# Design review: an antibody Fv against a Nostoc GCN5-related N-acetyltransferase

Target acetyltransferase sequence: MEFQLRQANKDDWDFIWSLRVVTMKDMIAQSYGWDENIQRSYAQESLTGKLILVYGVAVGVITFSDWGEQLHLTWLAIVPQMQRQGLGSNLIQYCQQQATKLGKPLTLQVLRNNPAVSLYRRFGFEISEQNTSDKCKDARLMRW

Starting Fv, heavy and light variable domains: VH: EVQLQQSGPELVKPGASVKVSCKASGYFFEVSIIYWVKQNHGESLEWIAYILVFSDKPFYNQKFQGKATVTLDKSSSTAFMHLNSLTSEDSAVYYCARRENGLRFWGQGTLVTVSA VL: QAVVTQESALTTSPGETVTLTCRSSTGAITEDYDANWVQEKPDHLFSGLIGVTNDRLPGVPARFSGSLTGDKAVLTITGAQTEDEAIYFCALSDIGRYVFGGGTKLTVL

Predicted complex (target, then binder):
């Protein structure tokens, strides 16, 4: 499934926030708890990211942070209705290509209960055994 | 091809309620964004609400909060707008529209007439 | 609340270039994603023309173009045709919330 990317802007806020709630709220509530103010702050970072489009329709968001020594995938989310159709695999490959262009490892954090962990492993991400998340007992740092 | 088919005209008494339907055909209803727009006498347009279909999350123009309620039936690819406590000021043509890059596709409009 | 102002009516002839303008009461329209354009043909036939970032929507004839000029949004029809006789609405977006202008009735004689 092919996709396009477009720069997010302020008009995308309701989409981005609703996507955060739909894709993340249950997992976060079952892990370390859902604080709406904190989660809105995280979602606001994605206003500097990109929307994922399929045939011109917004279906997700992707946000990177360049941490100097590594490229960090801050958030990758797809609306539930478009999941499990090969789009996730294409997006992970895109992320790996961006990291390769920068000559940097690619990292992400994922909740232990997130089913995407198995997908990331199939694409060669490994759990970092030196992951020391002081804030989240159930998050895992993964590295490619 | 995307098409939006609205329900027919309504003639109602003050204080009544109406429910306008907007049936979508074509692709991607489940991830679309549906707007509701009022066309007043004198042809001016005013947004009422929109709904993100994927999350079933509506957003309202403050002016229409308490007046309009937007809902979905995903199995029939239909959006609904319910208008309550109607007055003559609510007499208008009401449209649904699908936003992609802009308000690309529009329904044919539903005339609502509130008359004693 | 912003007020969006458009010409009430314009007249042109087939083959001519015509320019429709859109102004906001709250200041200059300086960002490409703020202005959208919608066409209403007779019998309430609405369709989108120009979307965010002045993109021509798919299927819209190439004679239609959107731009920002100074402090206003502009819709240009290059080589107007008789079927372009319609009402044209400017819509300014603020976080997905539209404010519509009053519409410009274009007559093509």
């Amino acid at each position: 499934m092919e996709f396009q990317l477009r720069q997010a802007n302020k008009d995308d806020w309701d989409f981005i926030w609703s996507l955060r709630v739909v894709t993340m709220k249950d997992m976060i509530a079952q892990s370390y708890g859902w604080d709406e103010n904190i989660q809105r702050s995280y979602a606001q970072e994605s206003l500097t990211g990109k929307l994922i489009l399929v045939y011109g329709v917004a279906v997700g968001v992707i946000t990177f942070s360049d941490w100097g020594e590594q490229l960090h995938l801050t958030w990758l989310a797809i609306v539930p209705q478009m999941q499990r159709q090969g789009l996730g695999s294409n997006l992970i490959q895109y992320c790996q290509q961006q990291a390769t262009k920068l000559g940097k490892p690619l990292t992400l954090q994922v909740l232990r209960n997130n089913p995407a962990v198995s997908l990331y492993r199939r694409f060669g991400f490994e759990i970092s055994e030196q992951n020391t998340s002081d804030k989240c007992k159930d998050a895992r740092l993964m590295r490619w | 091809e995307v098409q939006l088919q609205q329900s027919g005209p309504e003639l109602v008494k003050p204080g009544a309620s109406v429910k306008v339907s907007c049936k979508a055909s074509g692709y991607f209803f489940e991830v679309s964004i549906i707007y509701w727009v009022k066309q007043n006498h004198g042809e001016s347009l005013e947004w009422i609400a929109y709904i993100l279909v994927f999350s079933d999350k509506p957003f309202y123009n403050q002016k229409f909060q308490g007046k309009a309620t937007v809902t979905l039936d995903k199995s029939s690819s239909t959006a609904f707008m319910h208008l309550n406590s109607l007055t003559s000021e609510d007499s208008a043509v009401y449209y649904c529209a699908r936003r992609e890059n802009g308000l690309r596709f529009w329904g044919q409009g539903t005339l609502v007439t509130v008359s004693a | 609340q912003a007020v969006v102002t458009q010409e009430s009516a314009l007249t042109t002839s087939p083959g001519e270039t015509v320019t429709l303008t859109c102004r906001s009461s709250t200041g200059a329209i300086t960002e490409d994603y703020d202005a959208n354009w919608v066409q209403e043909k007779p019998d309430h036939l609405f369709s989108g023309l120009i979307g965010v970032t002045n993109d021509r929507l798919p299927g819209v004839p190439a004679r239609f173009s959107g731009s920002l000029t100074g402090d206003k949004a502009v819709l240009t029809i290059t080589g107007a045709q008789t079927e372009d006789e319609a009402i044209y609405f400017c819509a300014l977006s603020d976080i997905g919330r539209y404010v519509f202008g009053g519409g410009t009735k274009l007559t093509v004689l």

Numbering is sequential along each chain, and binder residues are labelled heavy or light. One side of the target site was polar, with Asn9 leading into the helical residues Lys10, Asp11 and Asp14. Light CDR3 hydrogen-bonded to target Asp11, while heavy Tyr50 and light Arg97 engaged target Asp14. The other side was largely hydrophobic. Heavy Phe28 lay against target Val54, Tyr55 and Val57, and heavy Phe54 against target Phe15, Ser18, Leu19, Val22 and Val79.

All structures and binding outcomes here were computed by a prediction model, not measured.

## Light Ser93Asn and Gly96Met

With light Ser93Asn and Gly96Met installed, the candidate was predicted to bind far worse than the start. Both original CDR3 residues had hydrogen-bonded to target Asp11, the serine through its side chain and the glycine through its backbone. No reliable complex emerged, and this candidate alone could not separate the two effects.

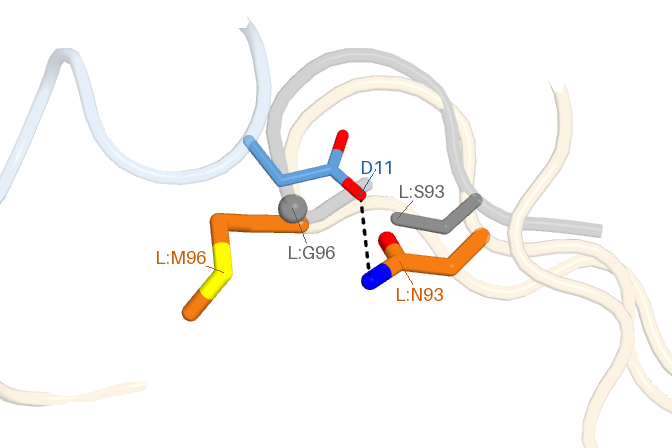
Light Ser93Asn and Gly96Met beside target Asp11, with old side chains in gray, new ones in orange and target residues in blue. Dashes in these pictures mark polar contacts in a single prediction; only those that persist from model to model count as bonds in the text.

## Light Ser93Asn

Relative to the start, light Ser93Asn alone seemed to disfavor complex formation in the model. Asparagine touched target Asp11 without keeping serine's hydrogen bond. Light Gly96 also lost its bond to that aspartate, and light Asp34 now placed a negative charge nearby. The longer side chain probably disturbed a closely fitted network.

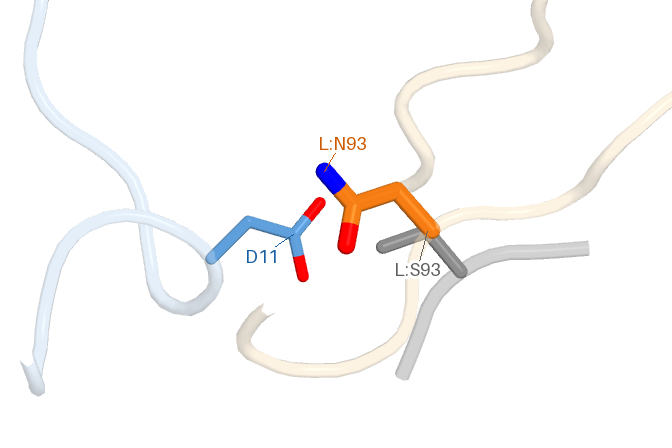
Light Ser93Asn with target Asp11.

## Light Gly96Pro

Light Gly96Pro, assessed against the target, gave a large loss in predicted affinity. The Fv could not be placed with confidence. Proline lacks an amide hydrogen and restricts the backbone, either of which could have broken glycine's hydrogen bond to target Asp11.

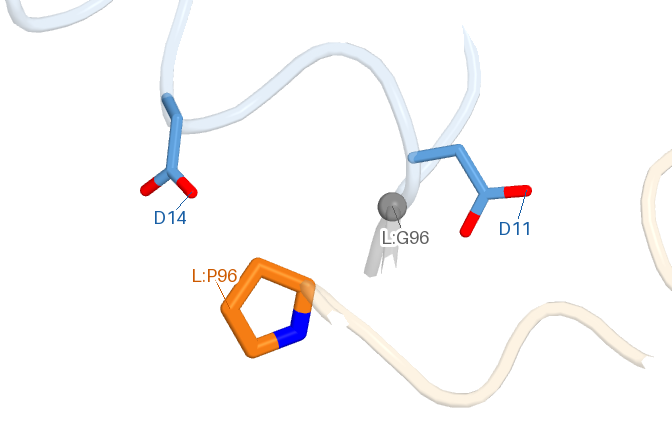
Light Gly96Pro laid onto the earlier pose, near target Asp11 and Asp14.

## Light Ser93Arg

In the presence of light Ser93Arg, modelled binding appeared diminished. Arginine formed a salt bridge with target Asp11, but light Gly96 lost its bond there. Heavy Tyr50 and Phe28 also lost packing against target Asp14 and Val57, respectively. Complementary charge apparently could not compensate for extra bulk in serine's place.

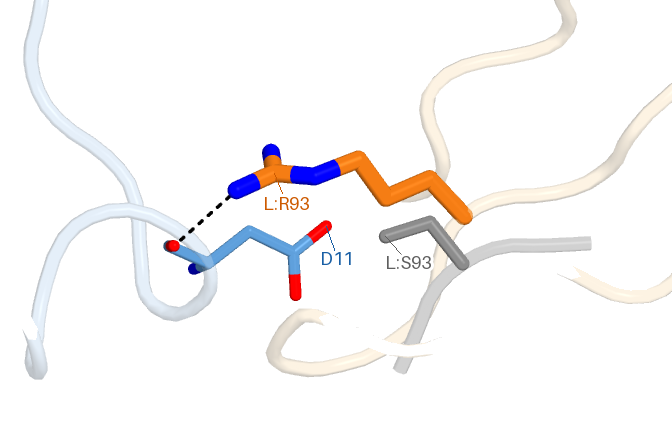
Light Ser93Arg with target Asp11.

## Heavy Arg99Asn and light Gly96Ser

With heavy Arg99Asn and light Gly96Ser installed, the Fv was predicted to be an inferior binder, leaving the start as the best design so far. In heavy CDR3, arginine had grazed target Asp11 and Asp12, whereas asparagine made no lasting contact. Light Ser96 kept the backbone bond to target Asp11 and added one from its hydroxyl. Removing a positive charge near these acids may have hurt, but neither substitution was tested alone.

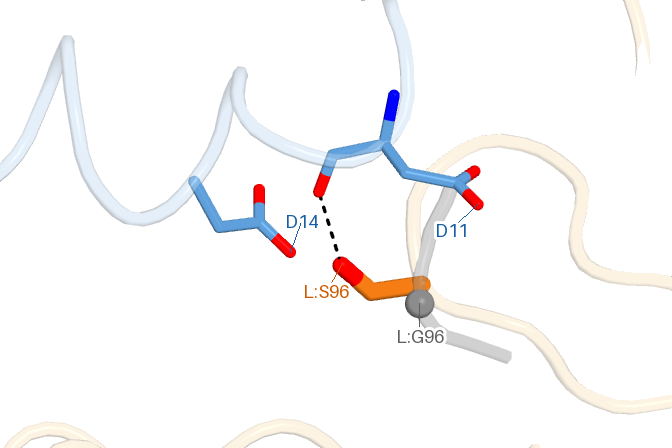
Light Gly96Ser near target Asp11 and Asp14.

## Heavy Glu30Ile

Relative to the best design so far, heavy Glu30Ile was predicted to favor complex formation, and it was carried forward. This CDR1 position rested against target Gln81 both before and after, so the contacts did not explain the gain. Isoleucine may have been cheaper to shield from water than a charged glutamate.

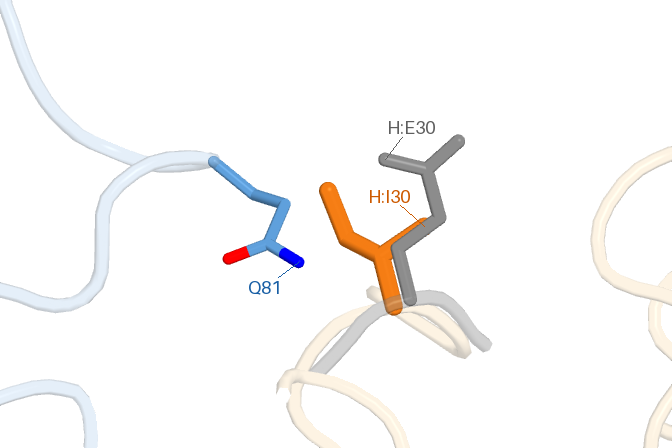
Heavy Glu30Ile with target Gln81.

## Heavy Phe28Ser

Heavy Phe28Ser, made on that improved design, showed a large loss in computed affinity. The CDR1 phenylalanine had by then been lying against target Val54, Tyr55 and Met82. With serine the binding geometry was uncertain, plausibly because a small polar group could not cover this hydrophobic patch.

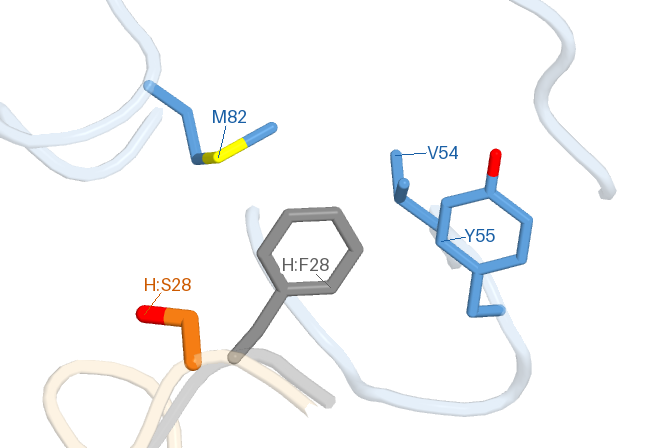
Heavy Phe28Ser with target Val54, Tyr55 and Met82.

## Heavy Phe28Val

In the presence of heavy Phe28Val, predicted binding was diminished. Valine did not hold steadily to the patch that phenylalanine had covered. The penalty was milder than with serine, suggesting that hydrophobicity helped but that the ring's reach also mattered.

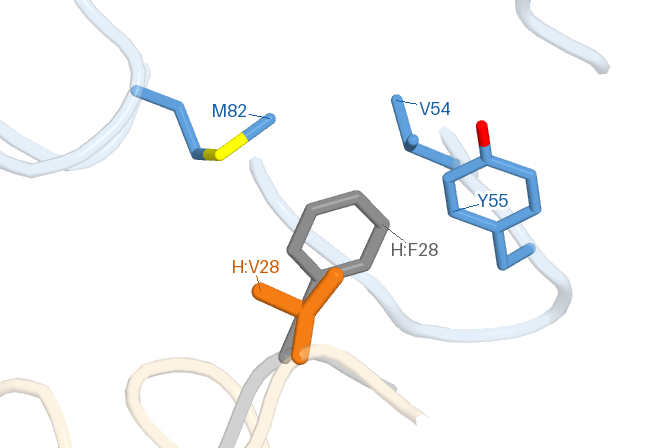
Heavy Phe28Val with target Val54, Tyr55 and Met82.

## Light Gly96Asp

With light Gly96Asp installed, the candidate was expected to be a far poorer binder. The model found no dependable arrangement for the complex. Where glycine had bonded to target Asp11, aspartate likely brought both crowding and repulsion from the target's cluster of acids.

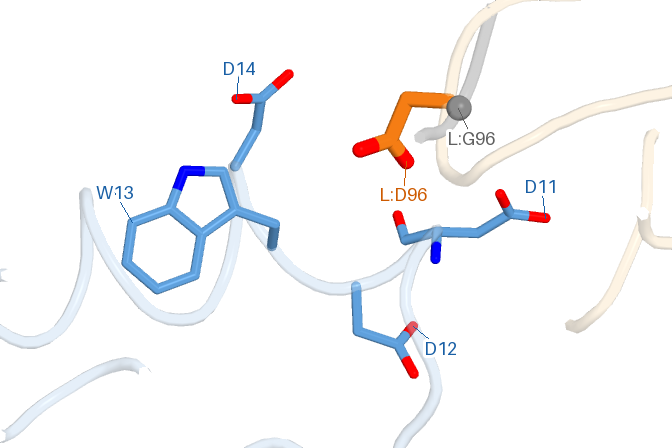
Light Gly96Asp laid onto the earlier pose, with target Asp11, Asp12, Trp13 and Asp14.

## Heavy Tyr50Phe

Relative to the best design so far, heavy Tyr50Phe seemed to leave modelled complex formation unaffected, and it was not kept. The CDR2 ring still lay against target Asp14 but gave up its hydrogen bond. A salt bridge from heavy Arg99 to target Asp12 also disappeared. Neither interaction appeared essential in this background.

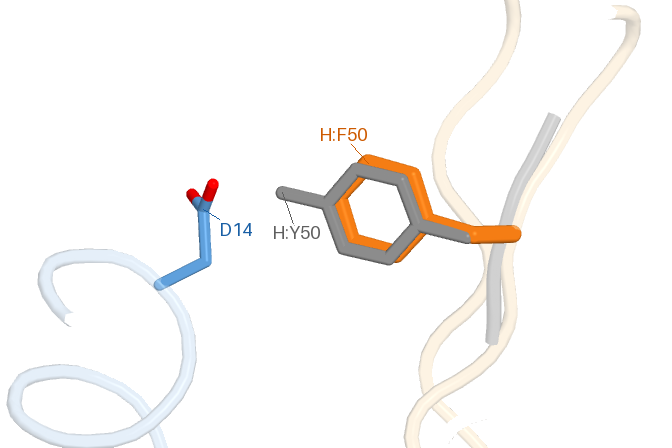
Heavy Tyr50Phe with target Asp14.

## Light Asp94Tyr and Ile95Asn

The candidate with light Asp94Tyr and Ile95Asn showed essentially no change in predicted affinity and was set aside. Light Tyr94 made a backbone hydrogen bond to target Asp11, which aspartate had only brushed. Light Asn95 kept its own backbone bond there but lost isoleucine's contact with target Trp13, while light Asp32 gained a salt bridge to target Lys10. These gains and losses may have cancelled.

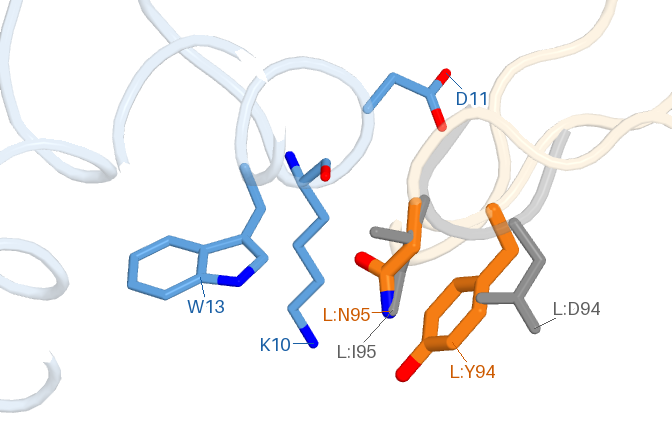
Light Asp94Tyr and Ile95Asn with target Lys10, Asp11 and Trp13.

## Heavy Phe28Trp and Tyr50Glu

In the presence of heavy Phe28Trp and Tyr50Glu, computed binding appeared greatly diminished. No trustworthy structure was available to explain why. Glutamate probably repelled target Asp14, the former partner of the tyrosine, and tryptophan may have been too large for phenylalanine's place against target Val54, Tyr55 and Met82. Their separate effects remained unknown.

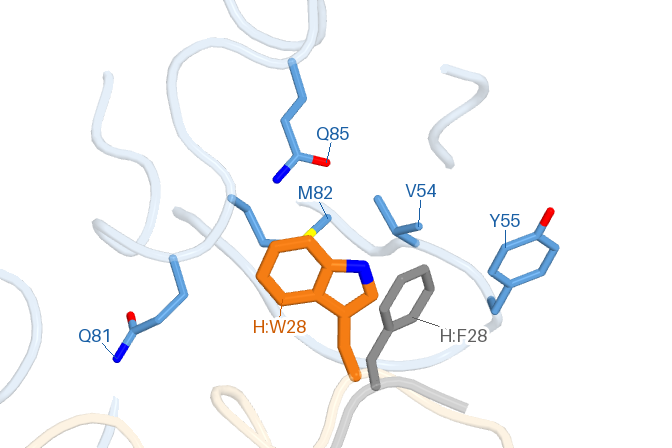
Heavy Phe28Trp laid onto the earlier pose, with target Val54, Tyr55, Gln81, Met82 and Gln85.

## Heavy Glu100Pro and light Asp32Lys

With heavy Glu100Pro and light Asp32Lys installed, the Fv was predicted to bind far worse. Heavy Glu100 had only skimmed target Tyr55, Gly56 and Val57, light Asp32 had no persistent contact, and the new complex was poorly defined, so contacts explained little. Proline may have distorted heavy CDR3, or lysine in light CDR1 may have repelled target Lys10.

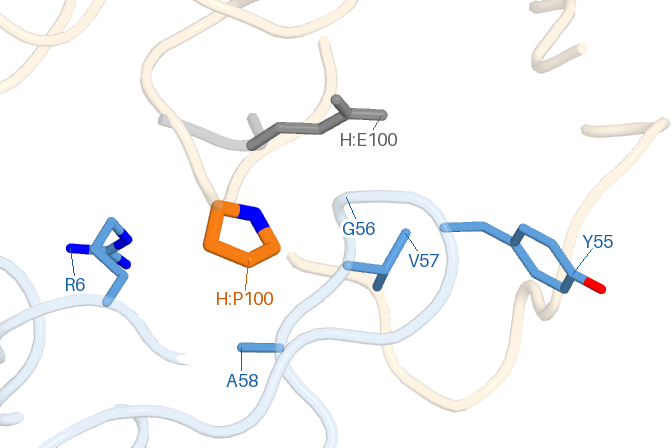
Heavy Glu100Pro near target Arg6, Tyr55, Gly56, Val57 and Ala58.

## Light Ile95Tyr

Relative to the best design so far, light Ile95Tyr strongly favored predicted complex formation, and it was retained alongside heavy Glu30Ile. Tyrosine preserved the backbone bond to target Asp11 and the contact with target Trp13, and also reached target Lys10. Elsewhere, heavy Leu52 settled against target Asp14. The broad ring probably fitted the lysine's aliphatic stem and the neighbouring indole better than isoleucine had.

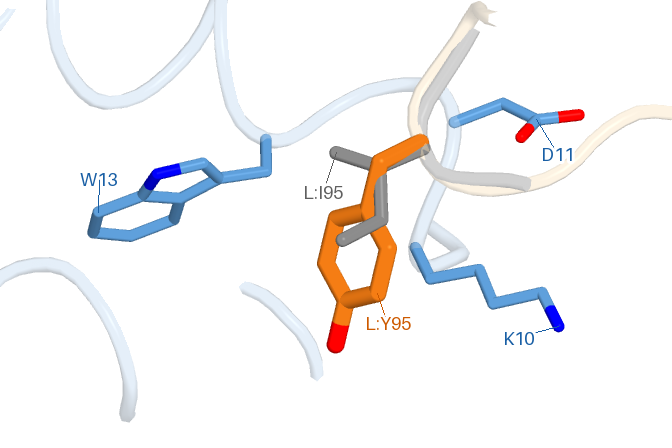
Light Ile95Tyr with target Lys10, Asp11 and Trp13.

## Heavy Ser55Asn and light Asp34Asn

Adding heavy Ser55Asn and light Asp34Asn gave a gain in predicted affinity, and both were carried forward. Heavy position 55 stayed in marginal contact with target Ser18 and Val22. Light position 34, in CDR1, traded a salt bridge with target Lys10 for hydrogen bonds to target Asn9 and Asp11. Heavy Arg99 also closed against target Asp11, and light Asp32 and Asp94 gained backbone bonds to target Lys10 and Asp11, respectively. Removing a negative charge beside target Asp11 was a plausible cause, although neither substitution was isolated.

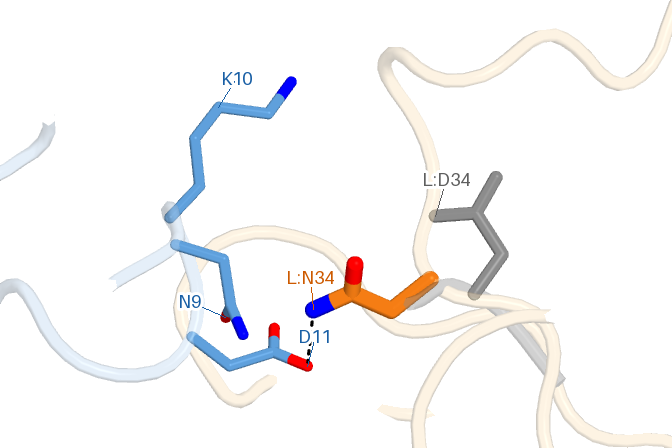
Light Asp34Asn with target Asn9, Lys10 and Asp11.

## Light Gly96Arg

In the presence of light Gly96Arg, modelled binding appeared sharply diminished, and glycine was kept. Arginine lay against target Asp11 and bonded to its backbone, replacing the bond from glycine's own backbone. Heavy Arg99 gained a salt bridge to target Asp11 but lost its packing and hydrogen bond there, along with its bridge to target Asp12. The bulky newcomer seemed to disrupt the existing network despite its suitable charge.

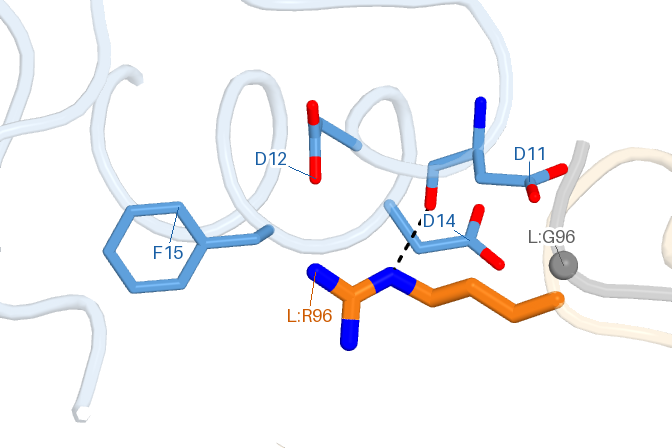
Light Gly96Arg with target Asp11, Asp12, Asp14 and Phe15.

## The resulting design

The best design overall combined heavy Glu30Ile and Ser55Asn with light Asp34Asn and Ile95Tyr. It was predicted to bind far better than the start, with a confidently modelled interface.

Final Fv sequence: VH: EVQLQQSGPELVKPGASVKVSCKASGYFFIVSIIYWVKQNHGESLEWIAYILVFNDKPFYNQKFQGKATVTLDKSSSTAFMHLNSLTSEDSAVYYCARRENGLRFWGQGTLVTVSA VL: QAVVTQESALTTSPGETVTLTCRSSTGAITEDYNANWVQEKPDHLFSGLIGVTNDRLPGVPARFSGSLTGDKAVLTITGAQTEDEAIYFCALSDYGRYVFGGGTKLTVL

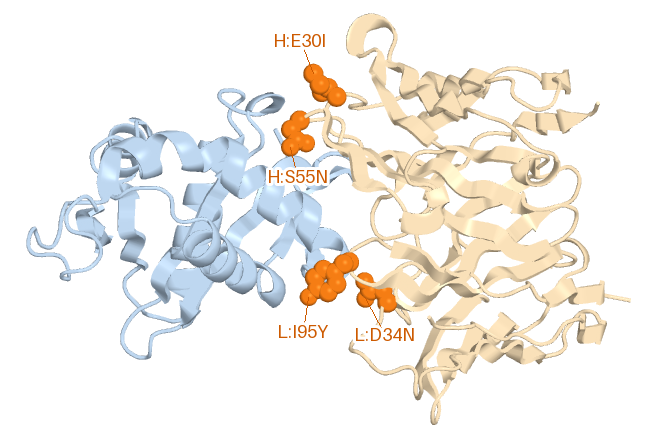
The whole final complex, with the target in pale blue, the binder in pale orange and side chains that differ from the start as orange spheres.

## What this target wants from a binder

Around target Asp11, the predictions favored small residues and well-placed hydrogen bonds, particularly from light Ser93 and Gly96. They strongly favored tyrosine at light 95, against target Lys10 and Trp13. Neutral asparagine at light 34 was supported only in combination with heavy Asn55. Heavy Arg99 and light Arg97 paired with target Asp12 and Asp14, and either tyrosine or phenylalanine served at heavy 50.

On the hydrophobic side, the predictions favored phenylalanine at heavy 28 and isoleucine over glutamate at heavy 30. Heavy Phe54 made broad contact but, like light Arg97, was never varied.

The predictions argued against shrinking heavy Phe28, enlarging light Ser93, or putting proline, an acid or a bulky residue at light 96. Even arginine was disfavored at those two light positions, suggesting that fit mattered more there than complementary charge.